The target is a DUF721 domain-containing protein from Comamonadaceae, possibly just one domain of it: MEAPYLAHFAERIGISNSLRIAIDDVLPIGIRAYVKAGPWDEGNWCLLAENNSVAAKLRQLQPTLEAHLRTKGWDIKSTRIKVVKTDNA

The starting binder is an antibody Fv: VH: EVQLVESGGGVVQPGGSLRLSCVASGFSFSRFGMNWVRQAPGKGLEWVAFVFSYSGDTYYAESVRGRFTISRDDSKNTVFLQMDSLRPEDTAIYYCAKQHRYFIGYRGVHILDHWGQGTLVTVSS VL: QSALTQPASVSGSPGQSITISCTGTSSDIGSSDDISWYRQHPGEAPKAIIFDASKRPSGISNRFSGSKFGNTASLTISGLQAEDEADYYCAAFLFAGRWLFGGGTKVTVL

Predicted structure:
């Protein structure tokens, strides 16, 4: 893999991780462990919820999370919530 | 090479309007927020307005809120400042400035890393 | 707050070191290292010389250094040269994409 490709990919991962840290104190303590950073692309950020109950709570919080991030100087166009299911075959 | 070229300055009476333009080149314009910063004759720098690249959200100094509108057209690599209800105290050189964010660990830090040469706005009767 | 506080002027002789202060409050300089410094030669646009309180952009001489303590940021110019004669502005990045500039300091090289 070429260094420019790795740097670009690492930057997007770094941005997503920074966004997750930036919202930590706005998240209710009971759901923090169940919310993970997902992909970021050109201002669109995905939050990963471990179940539907966490996702529903996150959807209620989206305007607050986006406003918080913008106040902290993050350029957020939108957020979306994706449920990440555990695979138990 | 990054270049920012402002235009649209001139002489206008109080209550008048002007529209400033800043044409950018040498970088991916659509990835960066843009600022207007002004400097009255013999005075210091004063931040005026900012527009995010992705969200398009805008922010203004209290001294210009309600009178000035910042906007951008990413297809033309241009940021604009529409100035309405101009006052003598708006007389200044107006610079556009590129906002860059660095990551230091998980912290974002900000710099106005490139500036244009400015365009003069004179508001007098 | 409409501006950060800087001395109006500072002077020094060639080869000396000078320091420019930039004082704000606990809600701007005191709460963040997101502070930058800009040099403006007469008739020219400002140029960034320090960011993150102490870091230099590429191409900026190591004669320029920055620091922060409490509510005060400082710019030090060592080995003062005639080309350093200019106006210097500190700035703090605040919330919501807002910038707060200092009033500026005129540096005179004697």
């Amino acid at each position: 893999m070429e260094a420019p490709y790795l740097a670009h990919f690492a930057e997007r991962i770094g941005i997503s991780n920074s966004l997750r840290i930036a919202i930590d104190d706005v998240l209710p303590i009971g759901i923090r462990a169940y919310v993970k950073a997902g992909p970021w692309d050109e201002g669109n950020w995905c939050l990963l919820a471990e179940n539907n109950s966490v996702a529903a709570k996150l959807r209620q919080l989206q305007p607050t999370l986006e406003a918080h991030l913008r106040t902290k100087g993050w350029d957020i166009k939108s957020t979306r919530i994706k449920v990440v299911k555990t695979d138990n075959a | 090479e990054v270049q920012l070229v402002e235009s649209g300055g001139g002489v206008v009476q109080p209550g008048g309007s002007l529209r400033l333009s800043c044409v950018a080149s040498g970088f991916s314009f659509s990835r960066f927020g843009m600022n207007w910063v002004r400097q009255a004759p013999g005075k210091g720098l004063e931040w005026v307005a900012f527009v995010f690249s992705y969200s398009g959200d805008t922010y203004y100094a209290e001294s210009v809120r309600g009178r000035f509108t910042i906007s951008r057209d990413d297809s033309k690599n241009t940021v604009f400042l529409q100035m309405d209800s101009l006052r003598p105290e708006d007389t200044a050189i107006y610079y556009c400035a590129k906002q860059h964010r660095y990551f230091i660990g998980y912290r974002g830090v900000h710099i106005l890393d490139h500036w244009g040469q400015g365009t003069l706005v004179t508001v007098s009767s | 707050q409409s501006a950060l506080t800087q001395p109006a002027s500072v002077s020094g002789s060639p080869g000396q070191s000078i320091t420019i202060s930039c004082t704000g409050t606990s809600s701007d300089i005191g709460s963040s290292d997101d502070i930058s410094w800009y040099r403006q030669h007469p008739g020219e646009a400002p140029k960034a010389i320090i960011f993150d309180a102490s870091k230099r952009p590429s191409g900026i001489s190591n004669r320029f250094s920055g620091s922060k303590f409490g509510n005060t940021a400082s710019l030090t110019i060592s080995g003062l040269q005639a080309e350093d004669e200019a106006d210097y502005y500190c700035a703090a990045f605040l919330f919501a994409g807002r910038w707060l500039f200092g009033g500026g300091t005129k540096v005179t090289v004697l």

The site combines a helical patch around target I15 to I21, a helix end and loop spanning R70 to K77, and the neighboring W40, E42 and G43. The antibody's CDR-H2 lies against target D75, CDR-H3 reaches the helical patch, and CDR-L3 meets T71 to G73. Numbering is sequential along each chain.

All structures and effects here are computed, and none has been confirmed by experiment. Each mutant is made from, and compared with, the best design so far, called the template.

## Mutant 1: heavy-chain 53 and 57

Problem: Heavy-chain S53 hydrogen-bonds to target D75 through backbone and side chain, and heavy-chain D57 forms a salt bridge with target R70. What follows from S to G at position 53 and D to E at position 57?

Solution: The pair is expected to help and enters the template. Glycine keeps the backbone bond, while glutamate and heavy-chain F52 now pack against target R70. Better packing may outweigh the lost polar contacts, but neither substitution can be credited alone.

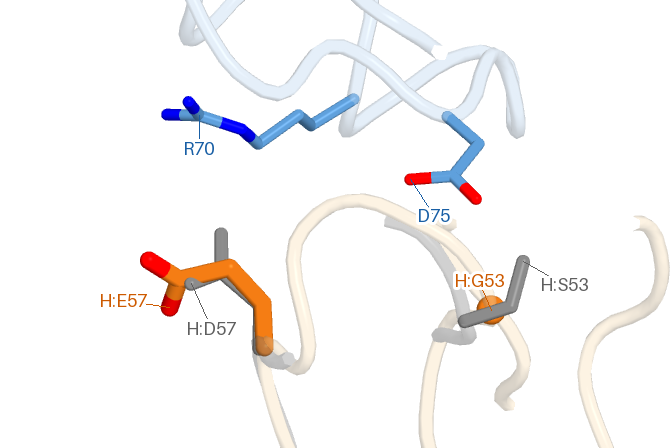
Heavy-chain S53G and D57E beside target R70 and D75, with old side chains gray, new ones orange and target residues blue. Here and below, any dashes link polar atoms that lie close in one sampled model; the description keeps to bonds found in a majority of the models.

## Mutant 2: light-chain 95

Problem: Light-chain F95 rests on target T71. How does F to E at position 95 fare?

Solution: The computed effect is neutral, so the template stands. Glutamate also rests on T71, suggesting that this contact needs no ring.

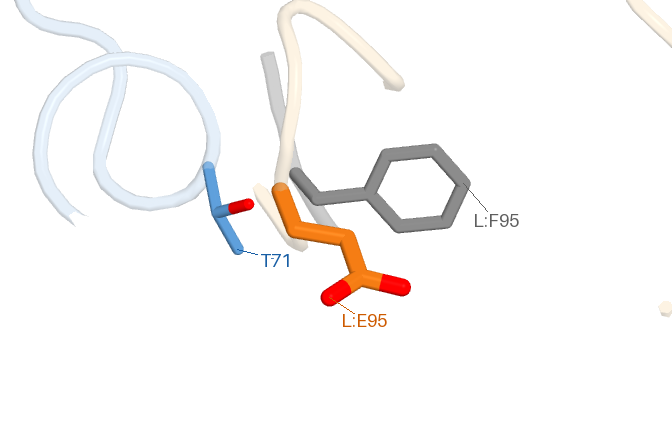
Light-chain F95E beside target T71.

## Mutant 3: heavy-chain 53, light-chain 96

Problem: Heavy-chain G53 and light-chain A96 make backbone hydrogen bonds to target D75 and T71, respectively. What about G to R at position 53 with A to H at position 96?

Solution: This is computed to be highly unfavorable, and no reliable pose emerges. Either larger side chain could crowd a close backbone approach.

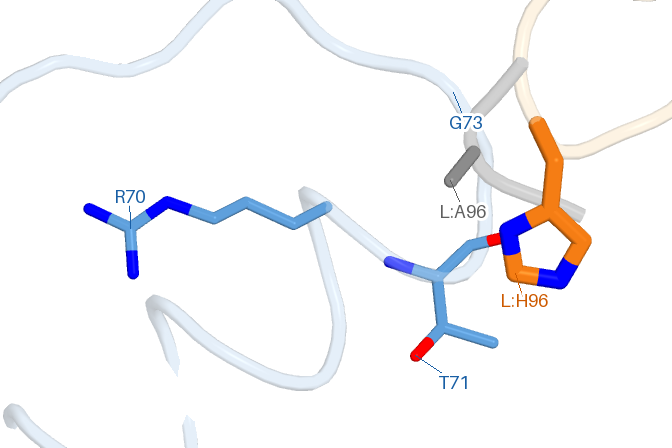
Light-chain A96H near target R70, T71 and G73.

## Mutant 4: heavy-chain 52 and 53

Problem: Heavy-chain F52 covers target R70, G73, W74 and D75, while its neighbor G53 bonds to D75. What do F to S at position 52 and G to H at position 53 do?

Solution: They are expected to hurt badly. The complex cannot be modelled with confidence; the missing ring, the added bulk or both may be responsible.

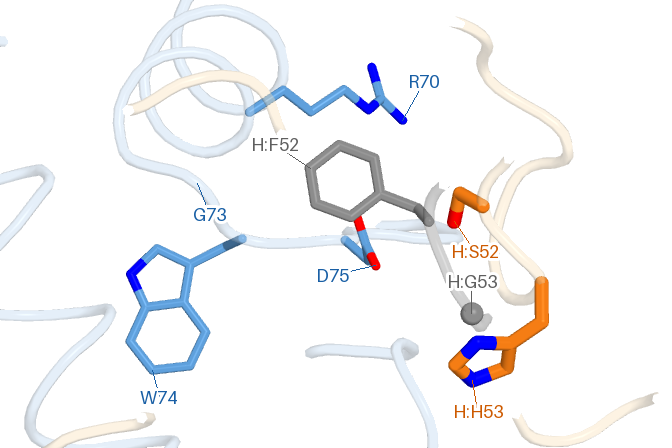
Heavy-chain F52S and G53H with target R70, G73, W74 and D75.

## Mutant 5: heavy-chain 54

Problem: Heavy-chain Y54 lies against target W40, E42, G43 and D75, and its backbone bonds to D75. What is the effect of Y to Q at position 54?

Solution: The substitution is computed to be strongly unfavorable, leaving the pose uncertain. Flexible, polar glutamine probably cannot replace a broad aromatic face.

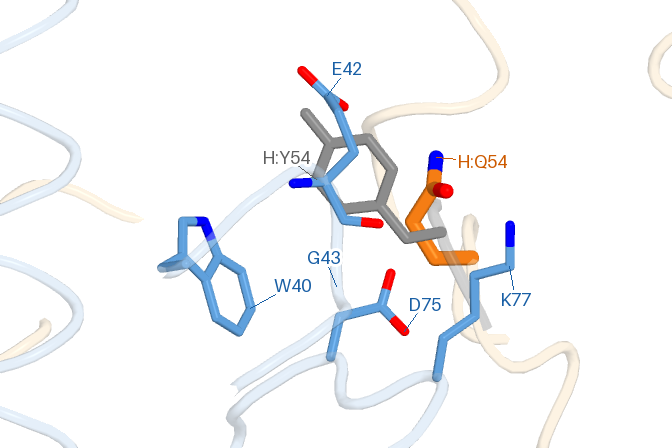
Heavy-chain Y54Q among target W40, E42, G43, D75 and K77.

## Mutant 6: light-chain 28

Problem: Light-chain D28 has no lasting contact with the target. What comes of D to N at position 28?

Solution: It is expected to make little difference and is not kept. Asparagine also stays clear, though heavy-chain R101 picks up contacts with target K72 and G73.

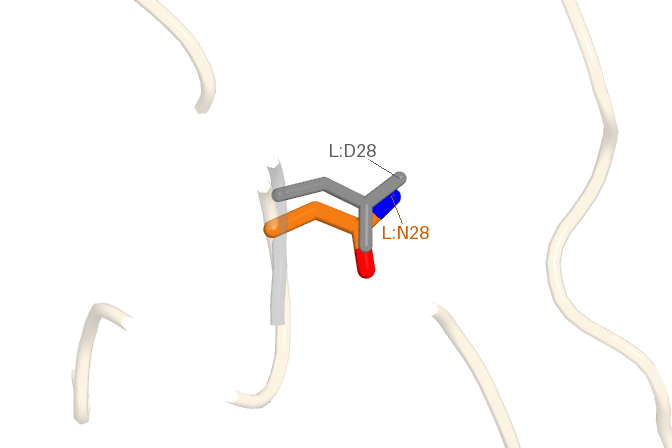
Light-chain D28N, with no target residue near enough to draw.

## Mutant 7: heavy-chain 101

Problem: Heavy-chain R101 packs against target W74 and hydrogen-bonds to the G73 backbone. How does R to L at position 101 compare?

Solution: The computed effect is neutral, and arginine stays. Leucine retains the W74 contact without the bond, while heavy-chain F103 trades target W74 for G14. Nonpolar packing seems sufficient in this template.

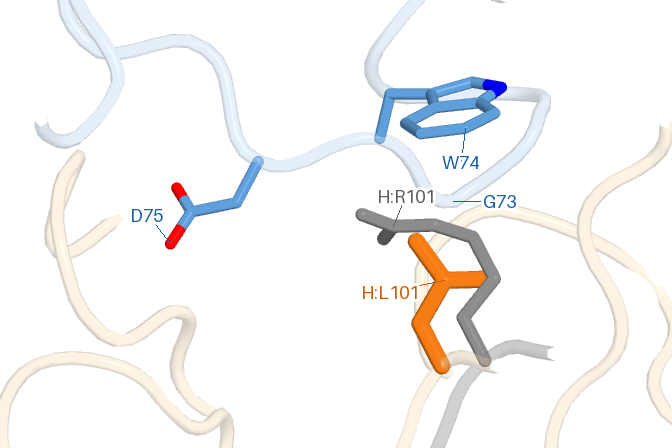
Heavy-chain R101L near target G73, W74 and D75.

## Mutant 8: light-chain 93

Problem: Light-chain F93 leans on target G73. What happens with F to H at position 93?

Solution: This is expected neither to help nor to hurt, so the template is unchanged. Histidine makes no consistent contact, implying that the original one contributes little.

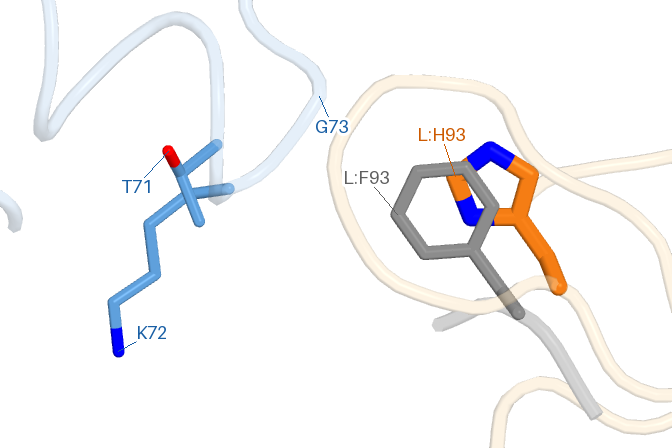
Light-chain F93H near target T71, K72 and G73.

## Mutant 9: heavy-chain 103

Problem: Heavy-chain F103 touches target I15, S18 and W74. What does F to V at position 103 do?

Solution: It is expected to help greatly and joins the template. Valine keeps I15 and W74, while heavy-chain R101 gives up its bond to target G73 and reaches I15. The compact side chain may let CDR-H3 settle better on this hydrophobic patch.

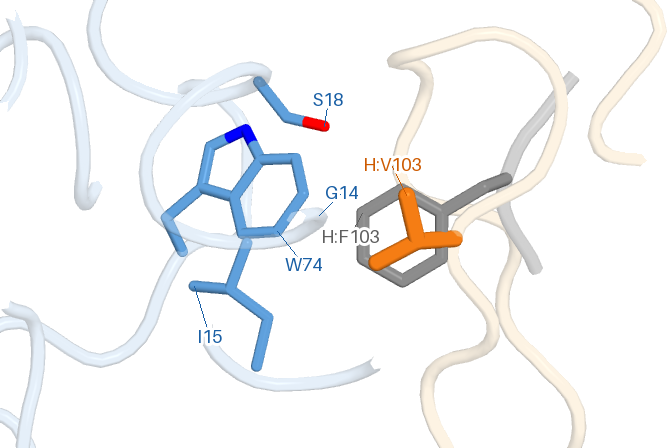
Heavy-chain F103V with target G14, I15, S18 and W74.

## Mutant 10: heavy-chain 106 and 107

Problem: Heavy-chain Y106 lies along target N17, S18 and I21, and heavy-chain R107 grazes target S18 and W74. What about Y to W at position 106 with R to Y at position 107?

Solution: The pair is computed to be very unfavorable. Tryptophan holds only I21, the new tyrosine finds no stable contact, and heavy-chain R101 shifts from target I15 toward K72 and G73. Either substitution may unseat the loop.

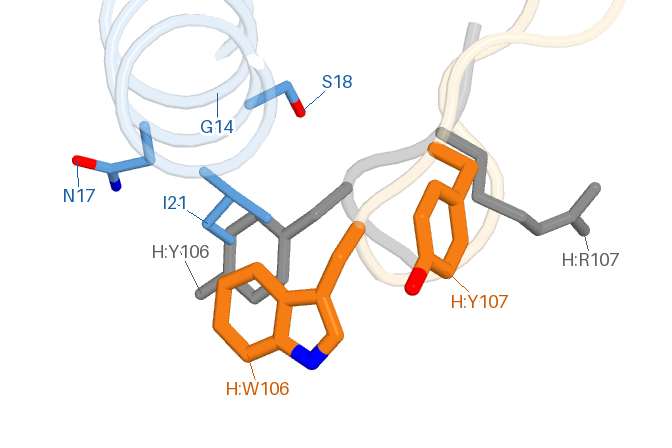
Heavy-chain Y106W and R107Y near target G14, N17, S18 and I21.

## Mutant 11: heavy-chain 55, light-chain 93

Problem: Heavy-chain S55 bonds to target D75 through backbone and hydroxyl, and light-chain F93 touches target G73. How do S to Y at position 55 and F to W at position 93 fare?

Solution: Together they are expected to hurt considerably. Tyrosine reaches target R70 but keeps only the backbone bond to D75, and tryptophan just brushes G73. Heavy-chain F52 loses target G73 and W74, and heavy-chain R101 loses I15, so added bulk may be displacing the interface.

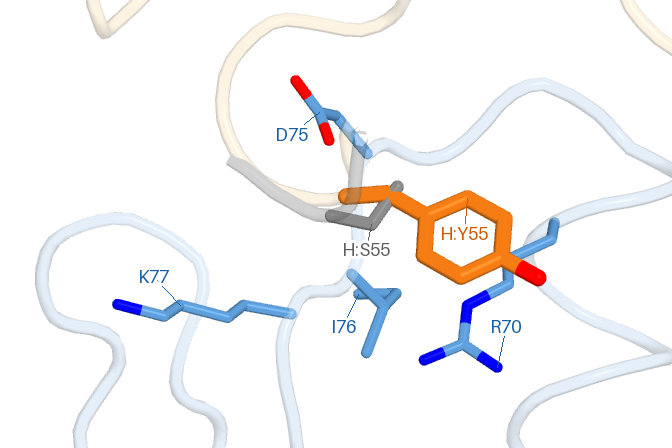
Heavy-chain S55Y near target R70, D75, I76 and K77.

## Mutant 12: heavy-chain 52, light-chain 93

Problem: Heavy-chain F52 spans target R70 and G73 to D75, and light-chain F93 also meets G73. What follows from F to S at position 52 and F to T at position 93?

Solution: The computed result is highly unfavorable. Serine scarcely reaches D75, threonine loses contact, and light-chain A96 drops its bond to target T71. New contacts, including a salt bridge from heavy-chain E57 to target R70, do not compensate. Since position 93 tolerated histidine, position 52 is the likelier cause, though it is not isolated.

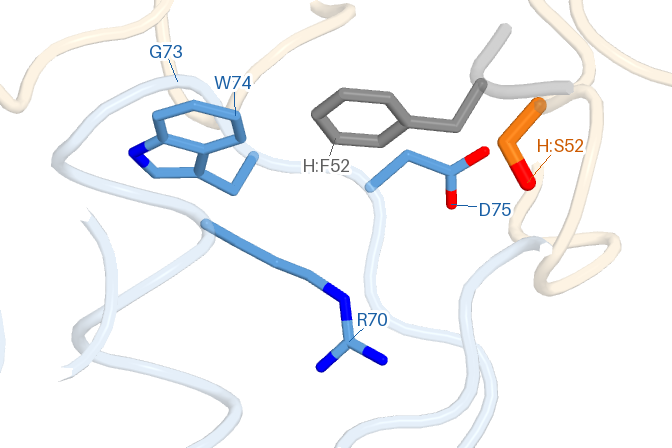
Heavy-chain F52S with target R70, G73, W74 and D75.

## Mutant 13: heavy-chain 53

Problem: Heavy-chain G53 meets target D75 through its backbone. What does G to H at position 53 do alone?

Solution: It is expected to hurt severely. The backbone bond survives, but heavy-chain R101 leaves target I15. Crowding is plausible, although the contacts do not fully explain the loss.

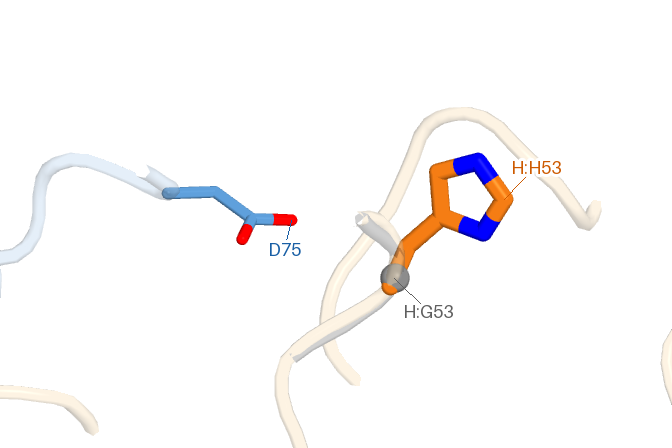
Heavy-chain G53H beside target D75.

## Mutant 14: heavy-chain 55, light-chain 96

Problem: Heavy-chain S55 bonds to target D75, and light-chain A96 to the target T71 backbone. What comes of S to R at position 55 with A to L at position 96?

Solution: This is computed to be strongly unfavorable, with no trustworthy pose. Arginine might seem to suit an aspartate, but either enlarged side chain may obstruct these short-range bonds.

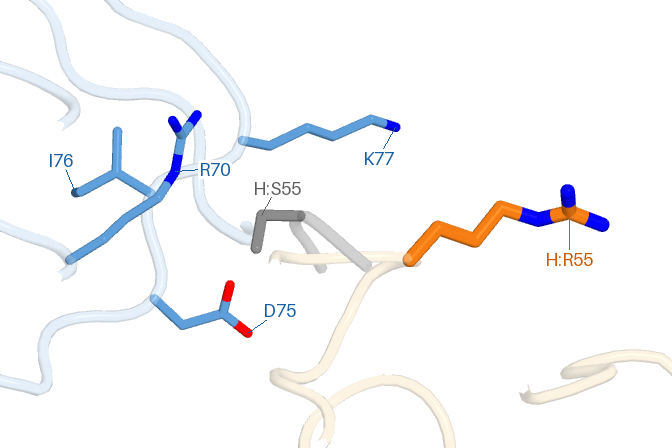
Heavy-chain S55R, laid onto the template's pose, near target R70, D75, I76 and K77.

## Mutant 15: heavy-chain 53 and 106

Problem: Heavy-chain G53 bonds to target D75, and heavy-chain Y106 covers target N17, S18 and I21. What about G to E at position 53 and Y to Q at position 106?

Solution: The combination is expected to hurt a great deal. Glutamate puts a negative charge beside D75, glutamine keeps only I21, and heavy-chain R101 again leaves target I15. Repulsion and lost packing may both contribute.

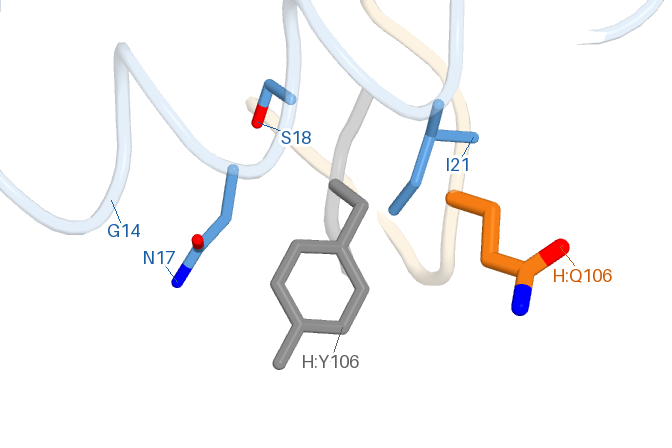
Heavy-chain Y106Q near target G14, N17, S18 and I21.

## Mutant 16: heavy-chain 106

Problem: Heavy-chain Y106 packs along target N17, S18 and I21. How does Y to D at position 106 fare?

Solution: Its computed effect is very unfavorable. Aspartate touches only I21, and heavy-chain R101 loses target I15. Tryptophan and glutamine shed the same contacts in their double mutants, suggesting that tyrosine's particular shape suits this helix.

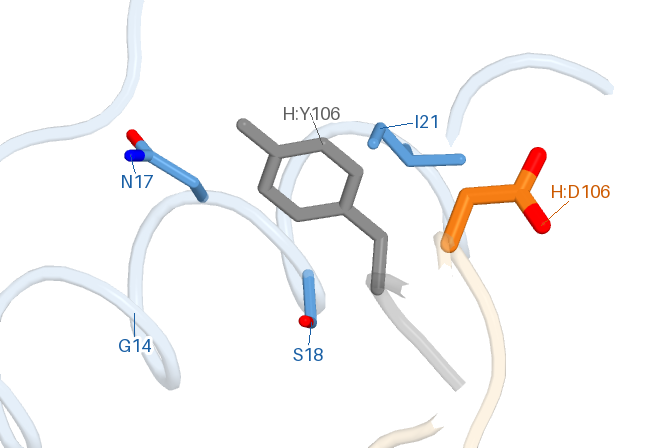
Heavy-chain Y106D near target G14, N17, S18 and I21.

## Mutant 17: light-chain 95

Problem: Light-chain F95 still rests on target T71. What does F to E at position 95 do in the present template?

Solution: Now it is computed to be favorable and is carried forward. Glutamate packs against target T71 and K72 and forms a salt bridge with K72, absent in mutant 2. Heavy-chain V103, the only difference between those mutants, may shift the pose enough to pair the charges.

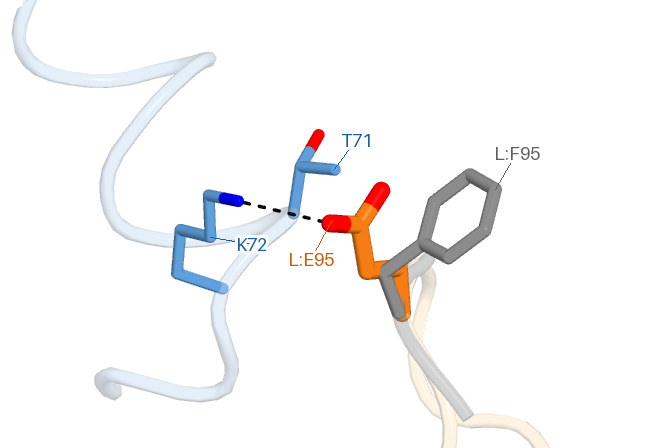
Light-chain F95E with target T71 and K72.

## Mutant 18: light-chain 32 and 96

Problem: Light-chain S32 makes no regular target contact, and light-chain A96 bonds to the target T71 backbone. What follows from S to Y at position 32 and A to G at position 96?

Solution: The expected effect is neutral, and neither is kept. Tyrosine stays clear and glycine preserves the bond, which needs no side chain, though light-chain E95 stops packing against target T71.

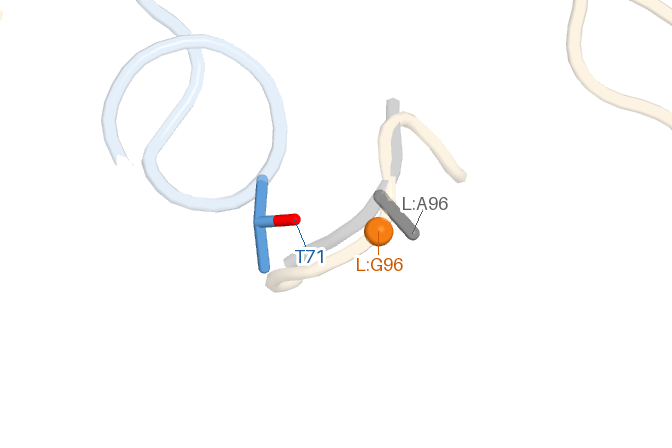
Light-chain A96G beside target T71.

## What the target wants

The best design is mutant 17, carrying heavy-chain S53G, D57E and F103V with light-chain F95E: VH: EVQLVESGGGVVQPGGSLRLSCVASGFSFSRFGMNWVRQAPGKGLEWVAFVFGYSGETYYAESVRGRFTISRDDSKNTVFLQMDSLRPEDTAIYYCAKQHRYVIGYRGVHILDHWGQGTLVTVSS VL: QSALTQPASVSGSPGQSITISCTGTSSDIGSSDDISWYRQHPGEAPKAIIFDASKRPSGISNRFSGSKFGNTASLTISGLQAEDEADYYCAAFLEAGRWLFGGGTKVTVL

It is computed to be far more favorable than the start, with a confidently predicted interface.

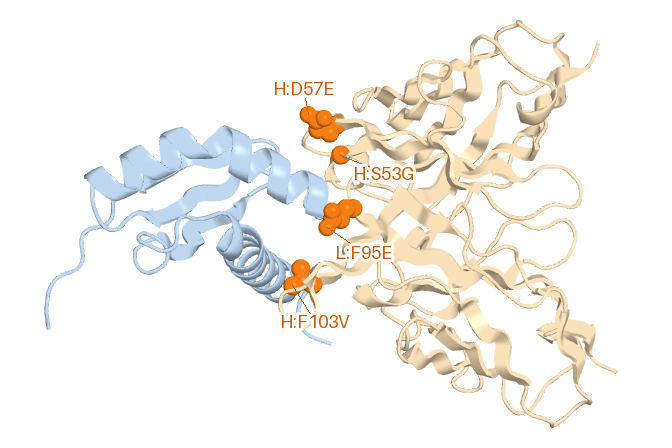
The final complex, with the target pale blue, the binder pale orange and the substituted side chains as orange spheres.

Around target D75, the predictions favor aromatic heavy-chain F52 and Y54 interleaved with small G53 and S55, which supply hydrogen bonds, and heavy-chain E57 alongside target R70. In CDR-H3 they favor compact, hydrophobic V103 against target I15 and W74, a side chain at position 101 that packs there too, and Y106 along target N17, S18 and I21. On the light chain, they favor acidic E95 facing target K72, provided V103 is present, and alanine or glycine at position 96 for the backbone bond to target T71.

The predictions argue against bulk at heavy-chain 53 and against replacing heavy-chain Y54 or Y106. On the weaker evidence of double mutants, they also discourage shrinking heavy-chain F52, placing a negative charge beside target D75, and enlarging heavy-chain S55 or light-chain A96.